A tyrosine sits on a loop of the target, a DUF3558 domain-containing protein from Streptomycetaceae, near strands that mix hydrophobic, polar and acidic side chains. An 80-residue helical minibinder is modelled against this surface.

Target sequence: MRIPPNRRTSLPALAIMGALLSGCSGSTHSATDPLKHPCTLLDTAEGRAVVQPSTGSGEEIVNHEVSECAHKEADLYVALAHAPYTRTSFQHVVDGTWGNRPAVRKPGLGDAAYGFRESGHEPALLDVLKGDRLVQITAPTLATAERTARAVLQGLA

Starting binder: FEKELEKEYEERSKEIIEELEKRLEKKGLAKEFPKMKKEFTEGIKEAYEKAKENKNLAEFFADLAYIYLQLRQYLLKHKK

That tyrosine is target Y85. The binder's third helix runs past it and across the strands, while its first helix meets target H64, E65 and E68. Each trial mutates the best design so far, called the baseline, and is compared with it. All structures, and all verdicts on whether binding strengthens, weakens or holds, come from computation rather than measurement.

## Trial 1: Positions 63 and 77

D63→N with K77→L is predicted to be neutral. In the third helix, N63 lets go of target T9, while L77 still lies against target W98 and E122 but cannot form the lysine's salt bridge to E122. The binder shifts, and its F40 leaves target I3. The salt bridge appears dispensable, but the starting design remains the baseline.

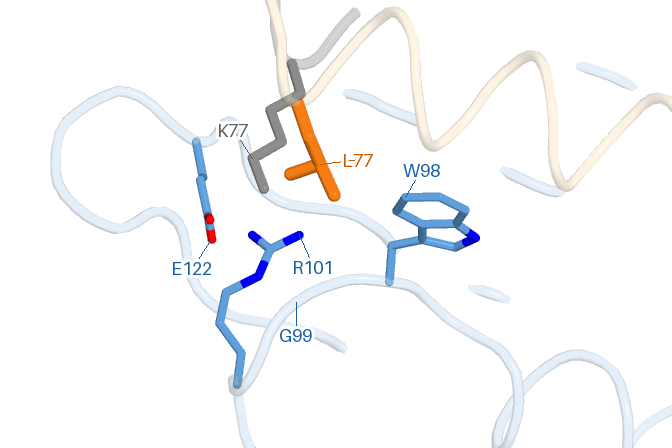
K77→L near target W98, R101 and E122, with the old side chain in gray, the new one in orange and target residues in blue. In every panel, a dashed line is a polar contact in that particular model; the text follows the consensus of the predictions, so the two can differ.

## Trial 2: Positions 12, 39 and 63

Together, R12→S, E39→F and D63→Y are predicted to destabilize the complex. Binder R12 normally rests on target H64 and pairs with target E65, E39 grazes the target's N-terminus, and D63 touches target T9. Serine cannot replace that charge pairing, which may matter, but the variant has no reliable placement to inspect.

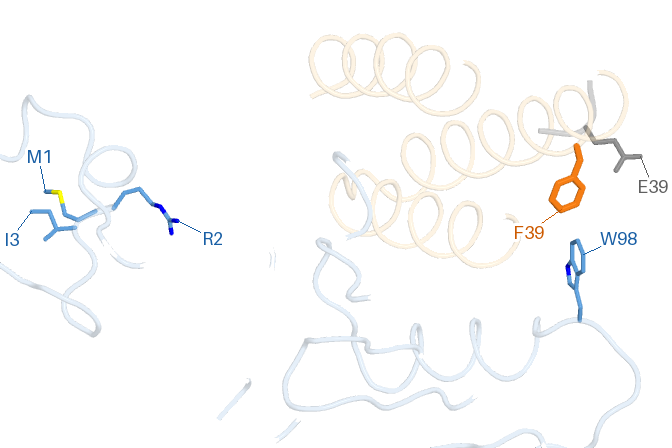
E39→F with target M1, R2, I3 and W98.

## Trial 3: Positions 72 and 76

The prediction for R72→G and L76→F is neutral. Glycine gives up the arginine's salt bridge to target E68 and hydrogen bond to target Q136. The larger F76 keeps target Y77 and T138 and also reaches target A70, D75 and L76 as the binder shifts. Broader packing may offset the lost polar contacts. Neither mutation is kept.

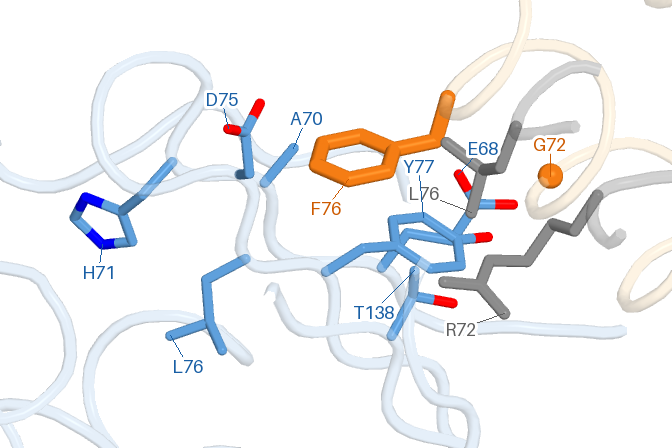
L76→F and R72→G with target E68, A70, D75, Y77 and T138.

## Trial 4: Positions 15, 65 and 69

E15→N, A65→E and L69→H are predicted to be strongly deleterious. In the baseline, binder E15 hydrogen-bonds to target H64, A65 lies near target E65 and Y85, and L69 sits against target V66 and Q136. No dependable structure emerges, but an acid beside an acid and a polar ring on a valine are both plausible liabilities.

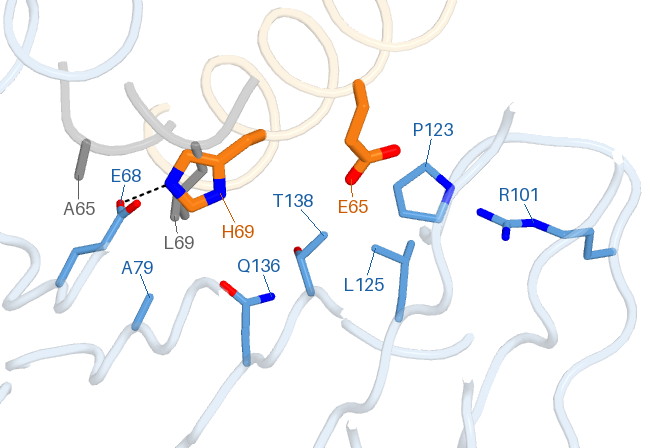
L69→H and A65→E with target E68, A79, L125 and Q136.

## Trial 5: Positions 39, 64 and 69

Combining E39→A, L64→V and L69→M is predicted to leave stability essentially unchanged. Binder positions 39 and 64 only skim the target, before and after. Flexible, hydrophobic M69 keeps the leucine's partners and adds target A79, L80, A81 and L134. The binder moves, however, and its losses include the salt bridge from its R23 to target E68, perhaps cancelling the gain. The baseline stands.

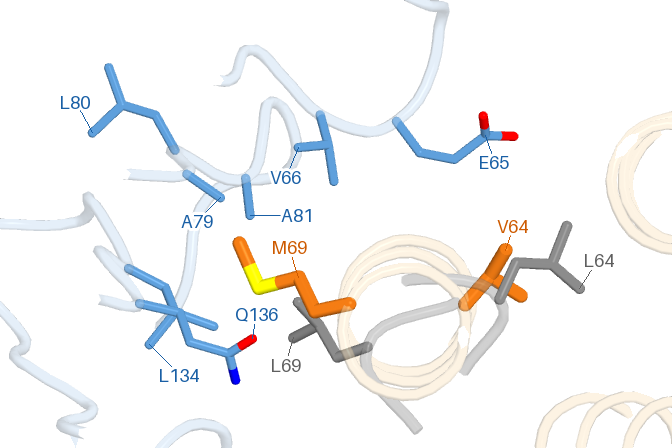
L69→M and L64→V with target E65, V66, A79, L134 and Q136.

## Trial 6: Positions 74 and 79

Y74→Q plus K79→N is predicted to be neutral and is not carried forward. In a shifted arrangement, binder Q74 picks up target I3 while binder F40 loses it. N79, in the binder's tail, drops the salt bridge to target D75. A charge pair so near the chain's end may contribute little.

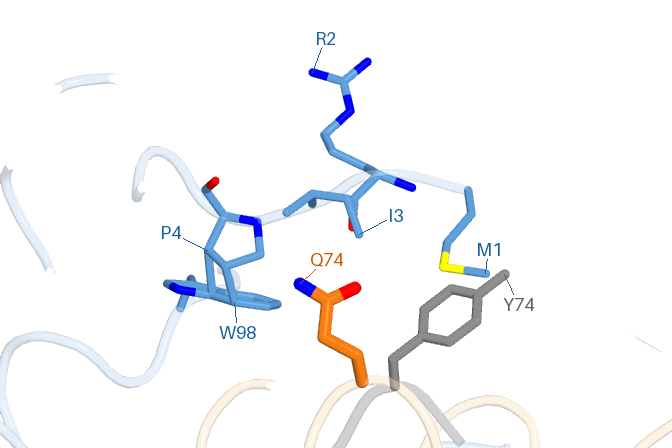
Y74→Q with target I3, P4 and W98.

## Trial 7: Positions 72 and 76 again

R72→L and L76→I are predicted to stabilize the complex, and both enter the baseline. Binder R72 formed a salt bridge with target E68, hydrogen-bonded to target Q136 and touched target A79; leucine simply leans on E68. I76 retains target Y77 and T138, and binder Y66 gains a hydrogen bond to the backbone of target G96.

The contacts do not readily explain the gain. Leucine may be cheaper to shield from water than arginine, or branched isoleucine may fit the strands better.

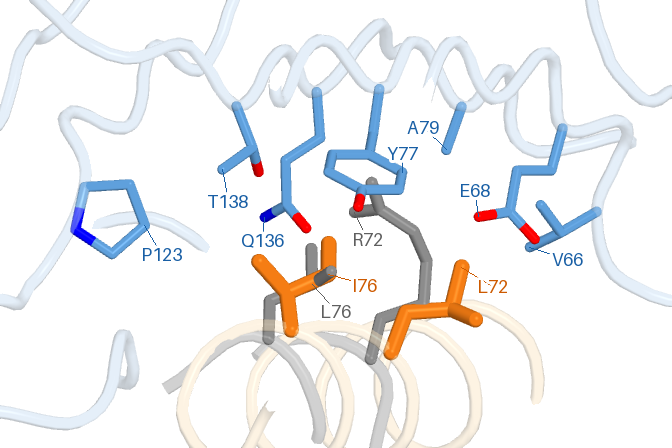
R72→L and L76→I with target E68, Y77, A79, Q136 and T138.

## Trial 8: Positions 15 and 66

For E15→T with Y66→Q, the predicted effect is neutral, so the baseline holds. T15 loses the hydrogen bonds to target H64 but also removes a negative charge near target E65. Q66 stays on target V93 and hydrogen-bonds to the target backbone at H92 instead of G96, while binder A65 settles against target Y85. Neither original side chain seems essential.

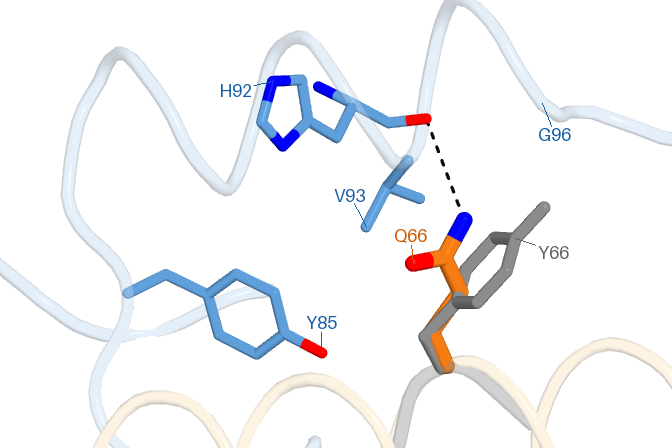
Y66→Q with target Y85, H92, V93 and G96.

## Trial 9: Positions 16, 23 and 62

I16→R, R23→L and A62→F are predicted to destabilize the complex severely. Binder I16 had rested on target E65, R23 had paired with target E68, and A62 had nestled against target Y85, hydrogen-bonding to it through the backbone. The variant cannot be placed with confidence. Crowding at the tyrosine or loss of the salt bridge could be responsible.

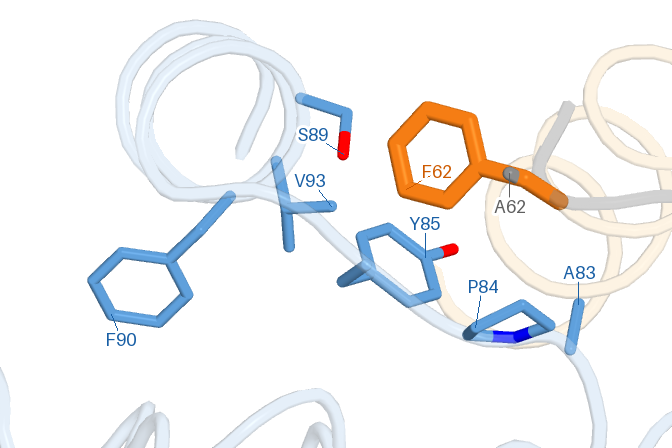
A62→F laid onto the baseline's pose, with target P84, Y85, S89 and V93.

## Trial 10: Positions 69, 72 and 73

The set L69→Y, L72→F and Q73→M is predicted to be highly deleterious. All face the target's strands: binder L69 at target V66 and Q136, L72 at target E68, and Q73 at target L125 and Q136. The new geometry is uncertain, but the aromatic rings may be too bulky, and methionine cannot reproduce the glutamine's hydrogen bond to target Q136.

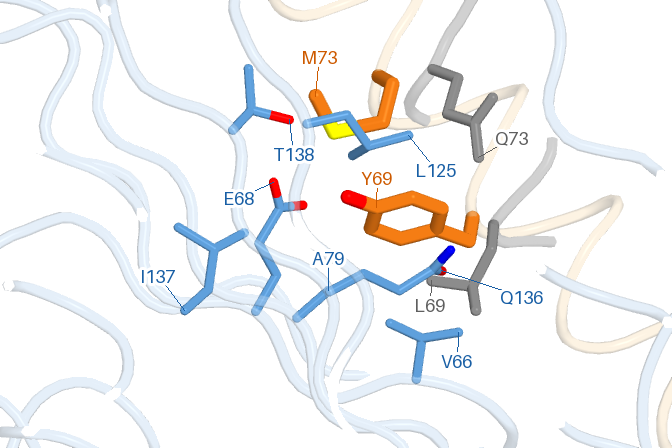
L69→Y and Q73→M with target V66, L125, Q136 and T138.

## Trial 11: Positions 58, 66 and 77

A58→D, Y66→A and K77→R are predicted to be beneficial, and all are carried forward. D58 reaches target P84, which the alanine did not. A66 gives up the tyrosine's contacts with target V93 and G96, but its backbone now hydrogen-bonds to target Y85, and binder A65 also meets that ring. R77 preserves the salt bridge to target E122, while binder E15 loses its bond to the backbone of target H64.

A smaller residue at 66 may let the helix sit closer to the target's loop, though its effect is not isolated.

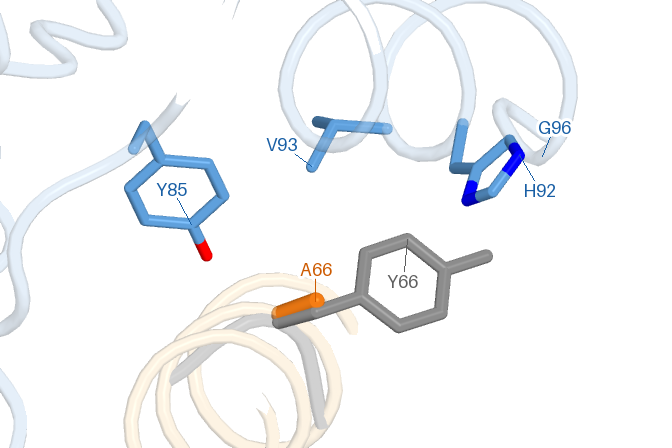
Y66→A with target Y85, H92, V93 and G96.

## Trial 12: Positions 15, 25 and 68

With E15→L, E25→K and Y68→M, the complex is predicted to be stabilized, making this the new baseline. L15 still lies on target H64, without the hydrogen bond but also without a like charge beside target E65. M68 keeps target E65 and releases target N63 and V66, and position 25 stays off the interface. Binder Q73 gains a hydrogen bond to target T138.

Less repulsion from this acidic patch may help. Yet T15 also removed the charge in a neutral trial, so leucine's packing or the other mutations probably contribute.

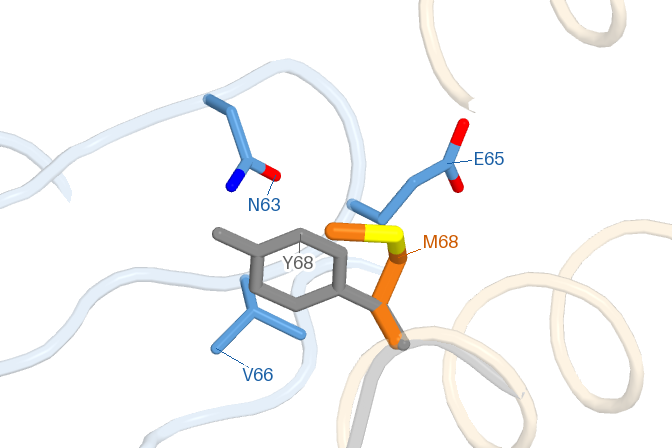
Y68→M with target N63, E65 and V66.

## Trial 13: Positions 62, 65 and 69

A62→H, A65→H and L69→Q are predicted to destabilize the complex greatly. Both binder alanines had been tucked against target Y85, and L69 against target V66, L134 and Q136. Histidines may crowd the tyrosine, and glutamine may suit the largely hydrophobic patch poorly, although there is no trustworthy structure to confirm either idea.

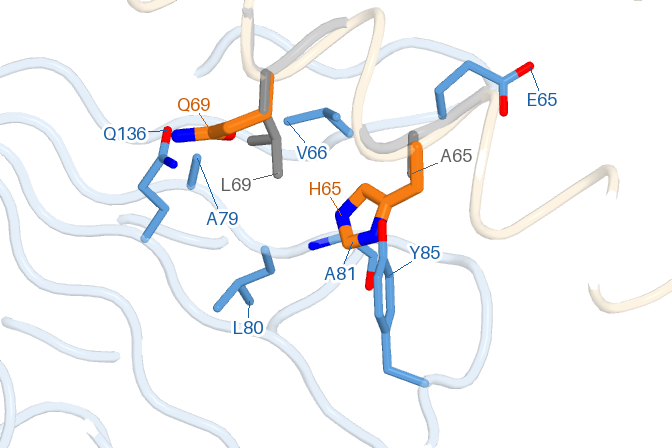
A65→H and L69→Q laid onto the baseline's pose, with target V66, A81, Y85 and Q136.

## Trial 14: Positions 62, 73 and 76

The predicted effect of A62→Y, Q73→P and I76→N is strongly deleterious. Y62 keeps its hold on target Y85 and adds target S89, but binder A66 loses its backbone bond to Y85. P73 forfeits the hydrogen bonds to target Q136 and T138, and proline tends to disrupt helices. N76 stays on target Y77, trading contact with target T138 for a hydrogen bond to target E68. A ring can fit at 62 in this model, so the damage may lie partly along the strands.

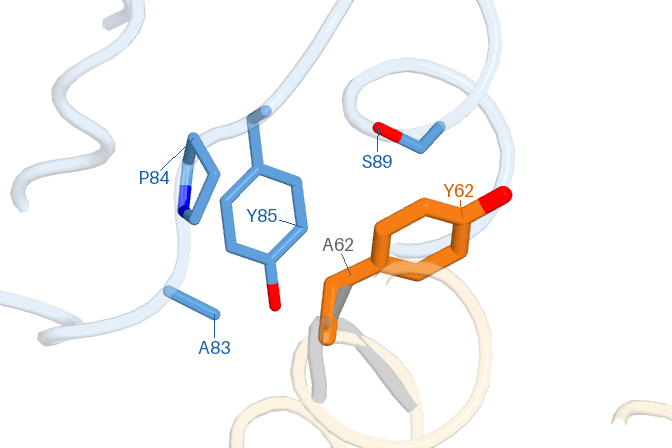
A62→Y with target A83, P84, Y85 and S89.

## Trial 15: Positions 35 and 54

K35→R and N54→D are predicted to be neutral. Both lie in the binder's second helix and make no lasting contact with the target in either form, which fits the outcome. The baseline is unchanged.

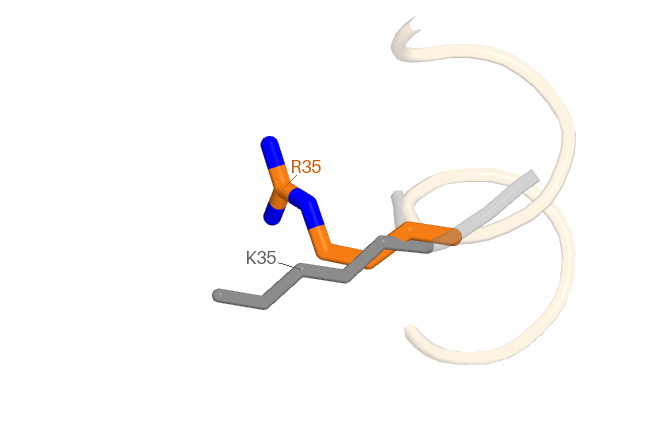
K35→R, with no target residue near enough to draw.

## Trial 16: Positions 61 and 62

Pairing F61→V with A62→F is predicted to destabilize the complex sharply. Binder F61 only brushes target E65 and A83, whereas A62 sits directly on target Y85. That makes bulk at 62 the likelier cause, but the variant's position is unresolved, and valine, a poor helix former, could share the blame.

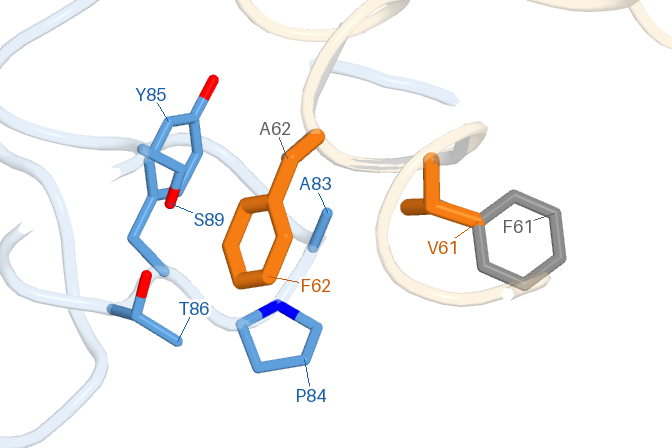
A62→F and F61→V laid onto the baseline's pose, with target A83, P84, Y85 and S89.

## Trial 17: Positions 23, 62 and 64

R23→P, A62→E and L64→A are predicted to be severely deleterious. Binder R23 had touched target I61 and paired with target E68; proline removes that charge and may kink the first helix. E62 would bring a larger, charged group up to target Y85, while L64 had only grazed target E65. Without a credible bound arrangement, these causes remain guesses.

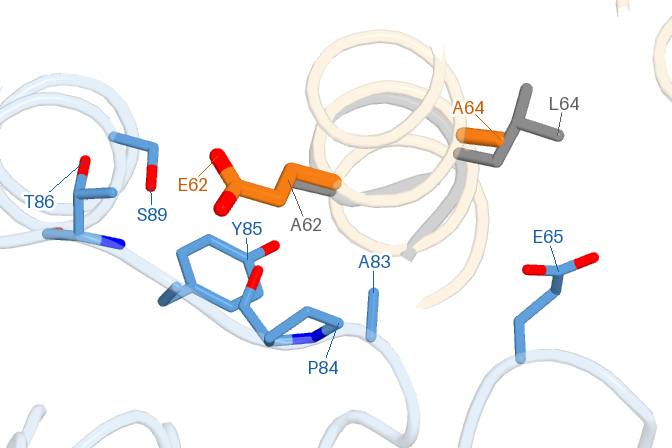
A62→E and L64→A laid onto the baseline's pose, with target E65, P84, Y85 and S89.

## Trial 18: Positions 12, 19 and 66

R12→K, E19→L and A66→L bring a large predicted destabilization. In the baseline, binder R12 pairs with target E65, E19 touches target N63, and the A66 backbone bonds to target Y85. No reliable pose results. Size at 66 is an incomplete explanation, since earlier designs accommodated tyrosine and glutamine. Leucine's shape or the first-helix mutations may be at fault.

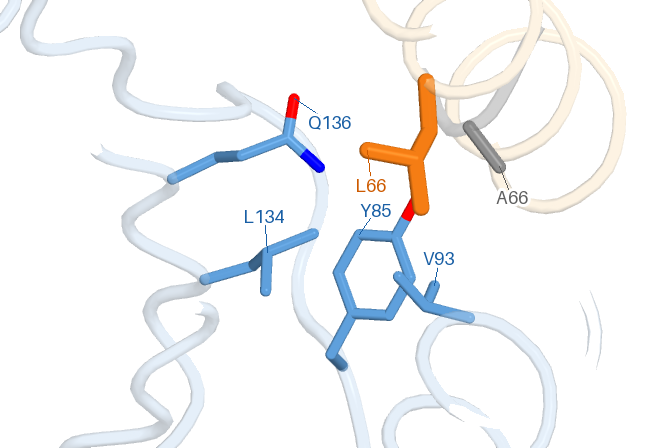
A66→L with target Y85, V93, L134 and Q136.

## Trial 19: Positions 72 and 78

L72→K with H78→N is predicted to be deleterious. K72 touches target E68 and A79 and hydrogen-bonds to target T138, but forms no salt bridge. Binder position 78 stays clear of the target. The lysine's added contacts may not repay the cost of partly burying its charge.

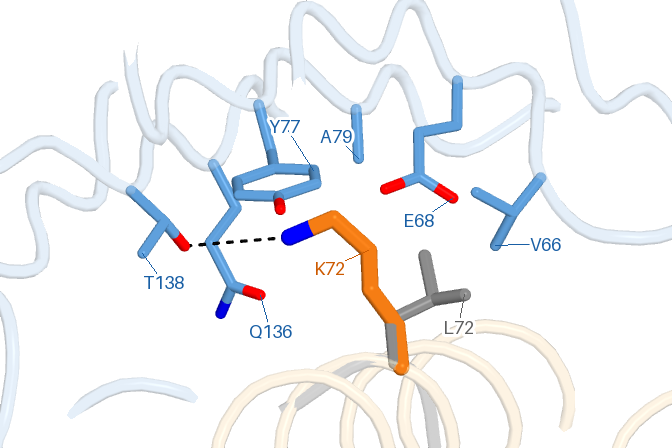
L72→K with target E68, Y77, A79 and T138.

## What this target wants

The best design comes from trial 12 and is predicted to form a far more stable complex than the starting binder. It carries E15→L, E25→K, A58→D, Y66→A, Y68→M, R72→L, L76→I and K77→R, and its interface is modelled with confidence.

Final binder: FEKELEKEYEERSKLIIEELEKRLKKKGLAKEFPKMKKEFTEGIKEAYEKAKENKNLDEFFADLAAIMLQLLQYLIRHKK

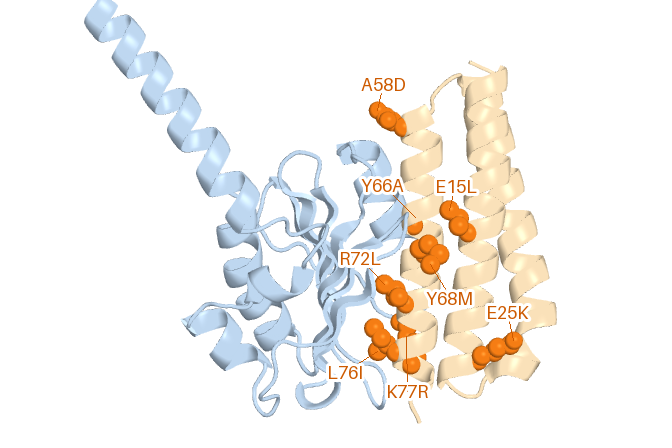
The final complex, with the target in pale blue, the binder in pale orange and side chains that differ from the start as orange spheres.

Because mutations came in groups, the preferences at each position are inferences. Around target Y85, the predictions favor alanines at binder positions 62, 65 and 66, which let the tyrosine meet the helix backbone, with D58 alongside on target P84.

Across the strands, they favor medium-sized hydrophobic residues: leucine at 69 on target V66 and L134, with methionine tolerated, leucine at 72 against target E68, and isoleucine at 76 on target Y77 and T138. Among these, binder Q73 supplies hydrogen bonds to target Q136 and T138. On the flanks, binder L15 and M68 cover target H64 and E65, and binder Y74 and R77 meet target W98. Positive binder residues R12, R23, K26 and K79 pair with the target's E65, E68, E59 and D75, respectively, though the last pairing appears optional.

The predictions argue against larger residues at binder positions 62 and 65, polar or aromatic residues at 69, lysine at 72, and proline within the contacting helices. Overall, they favor an unbroken third helix that is small beside the tyrosine and mostly hydrophobic over the strands, with salt bridges around the rim.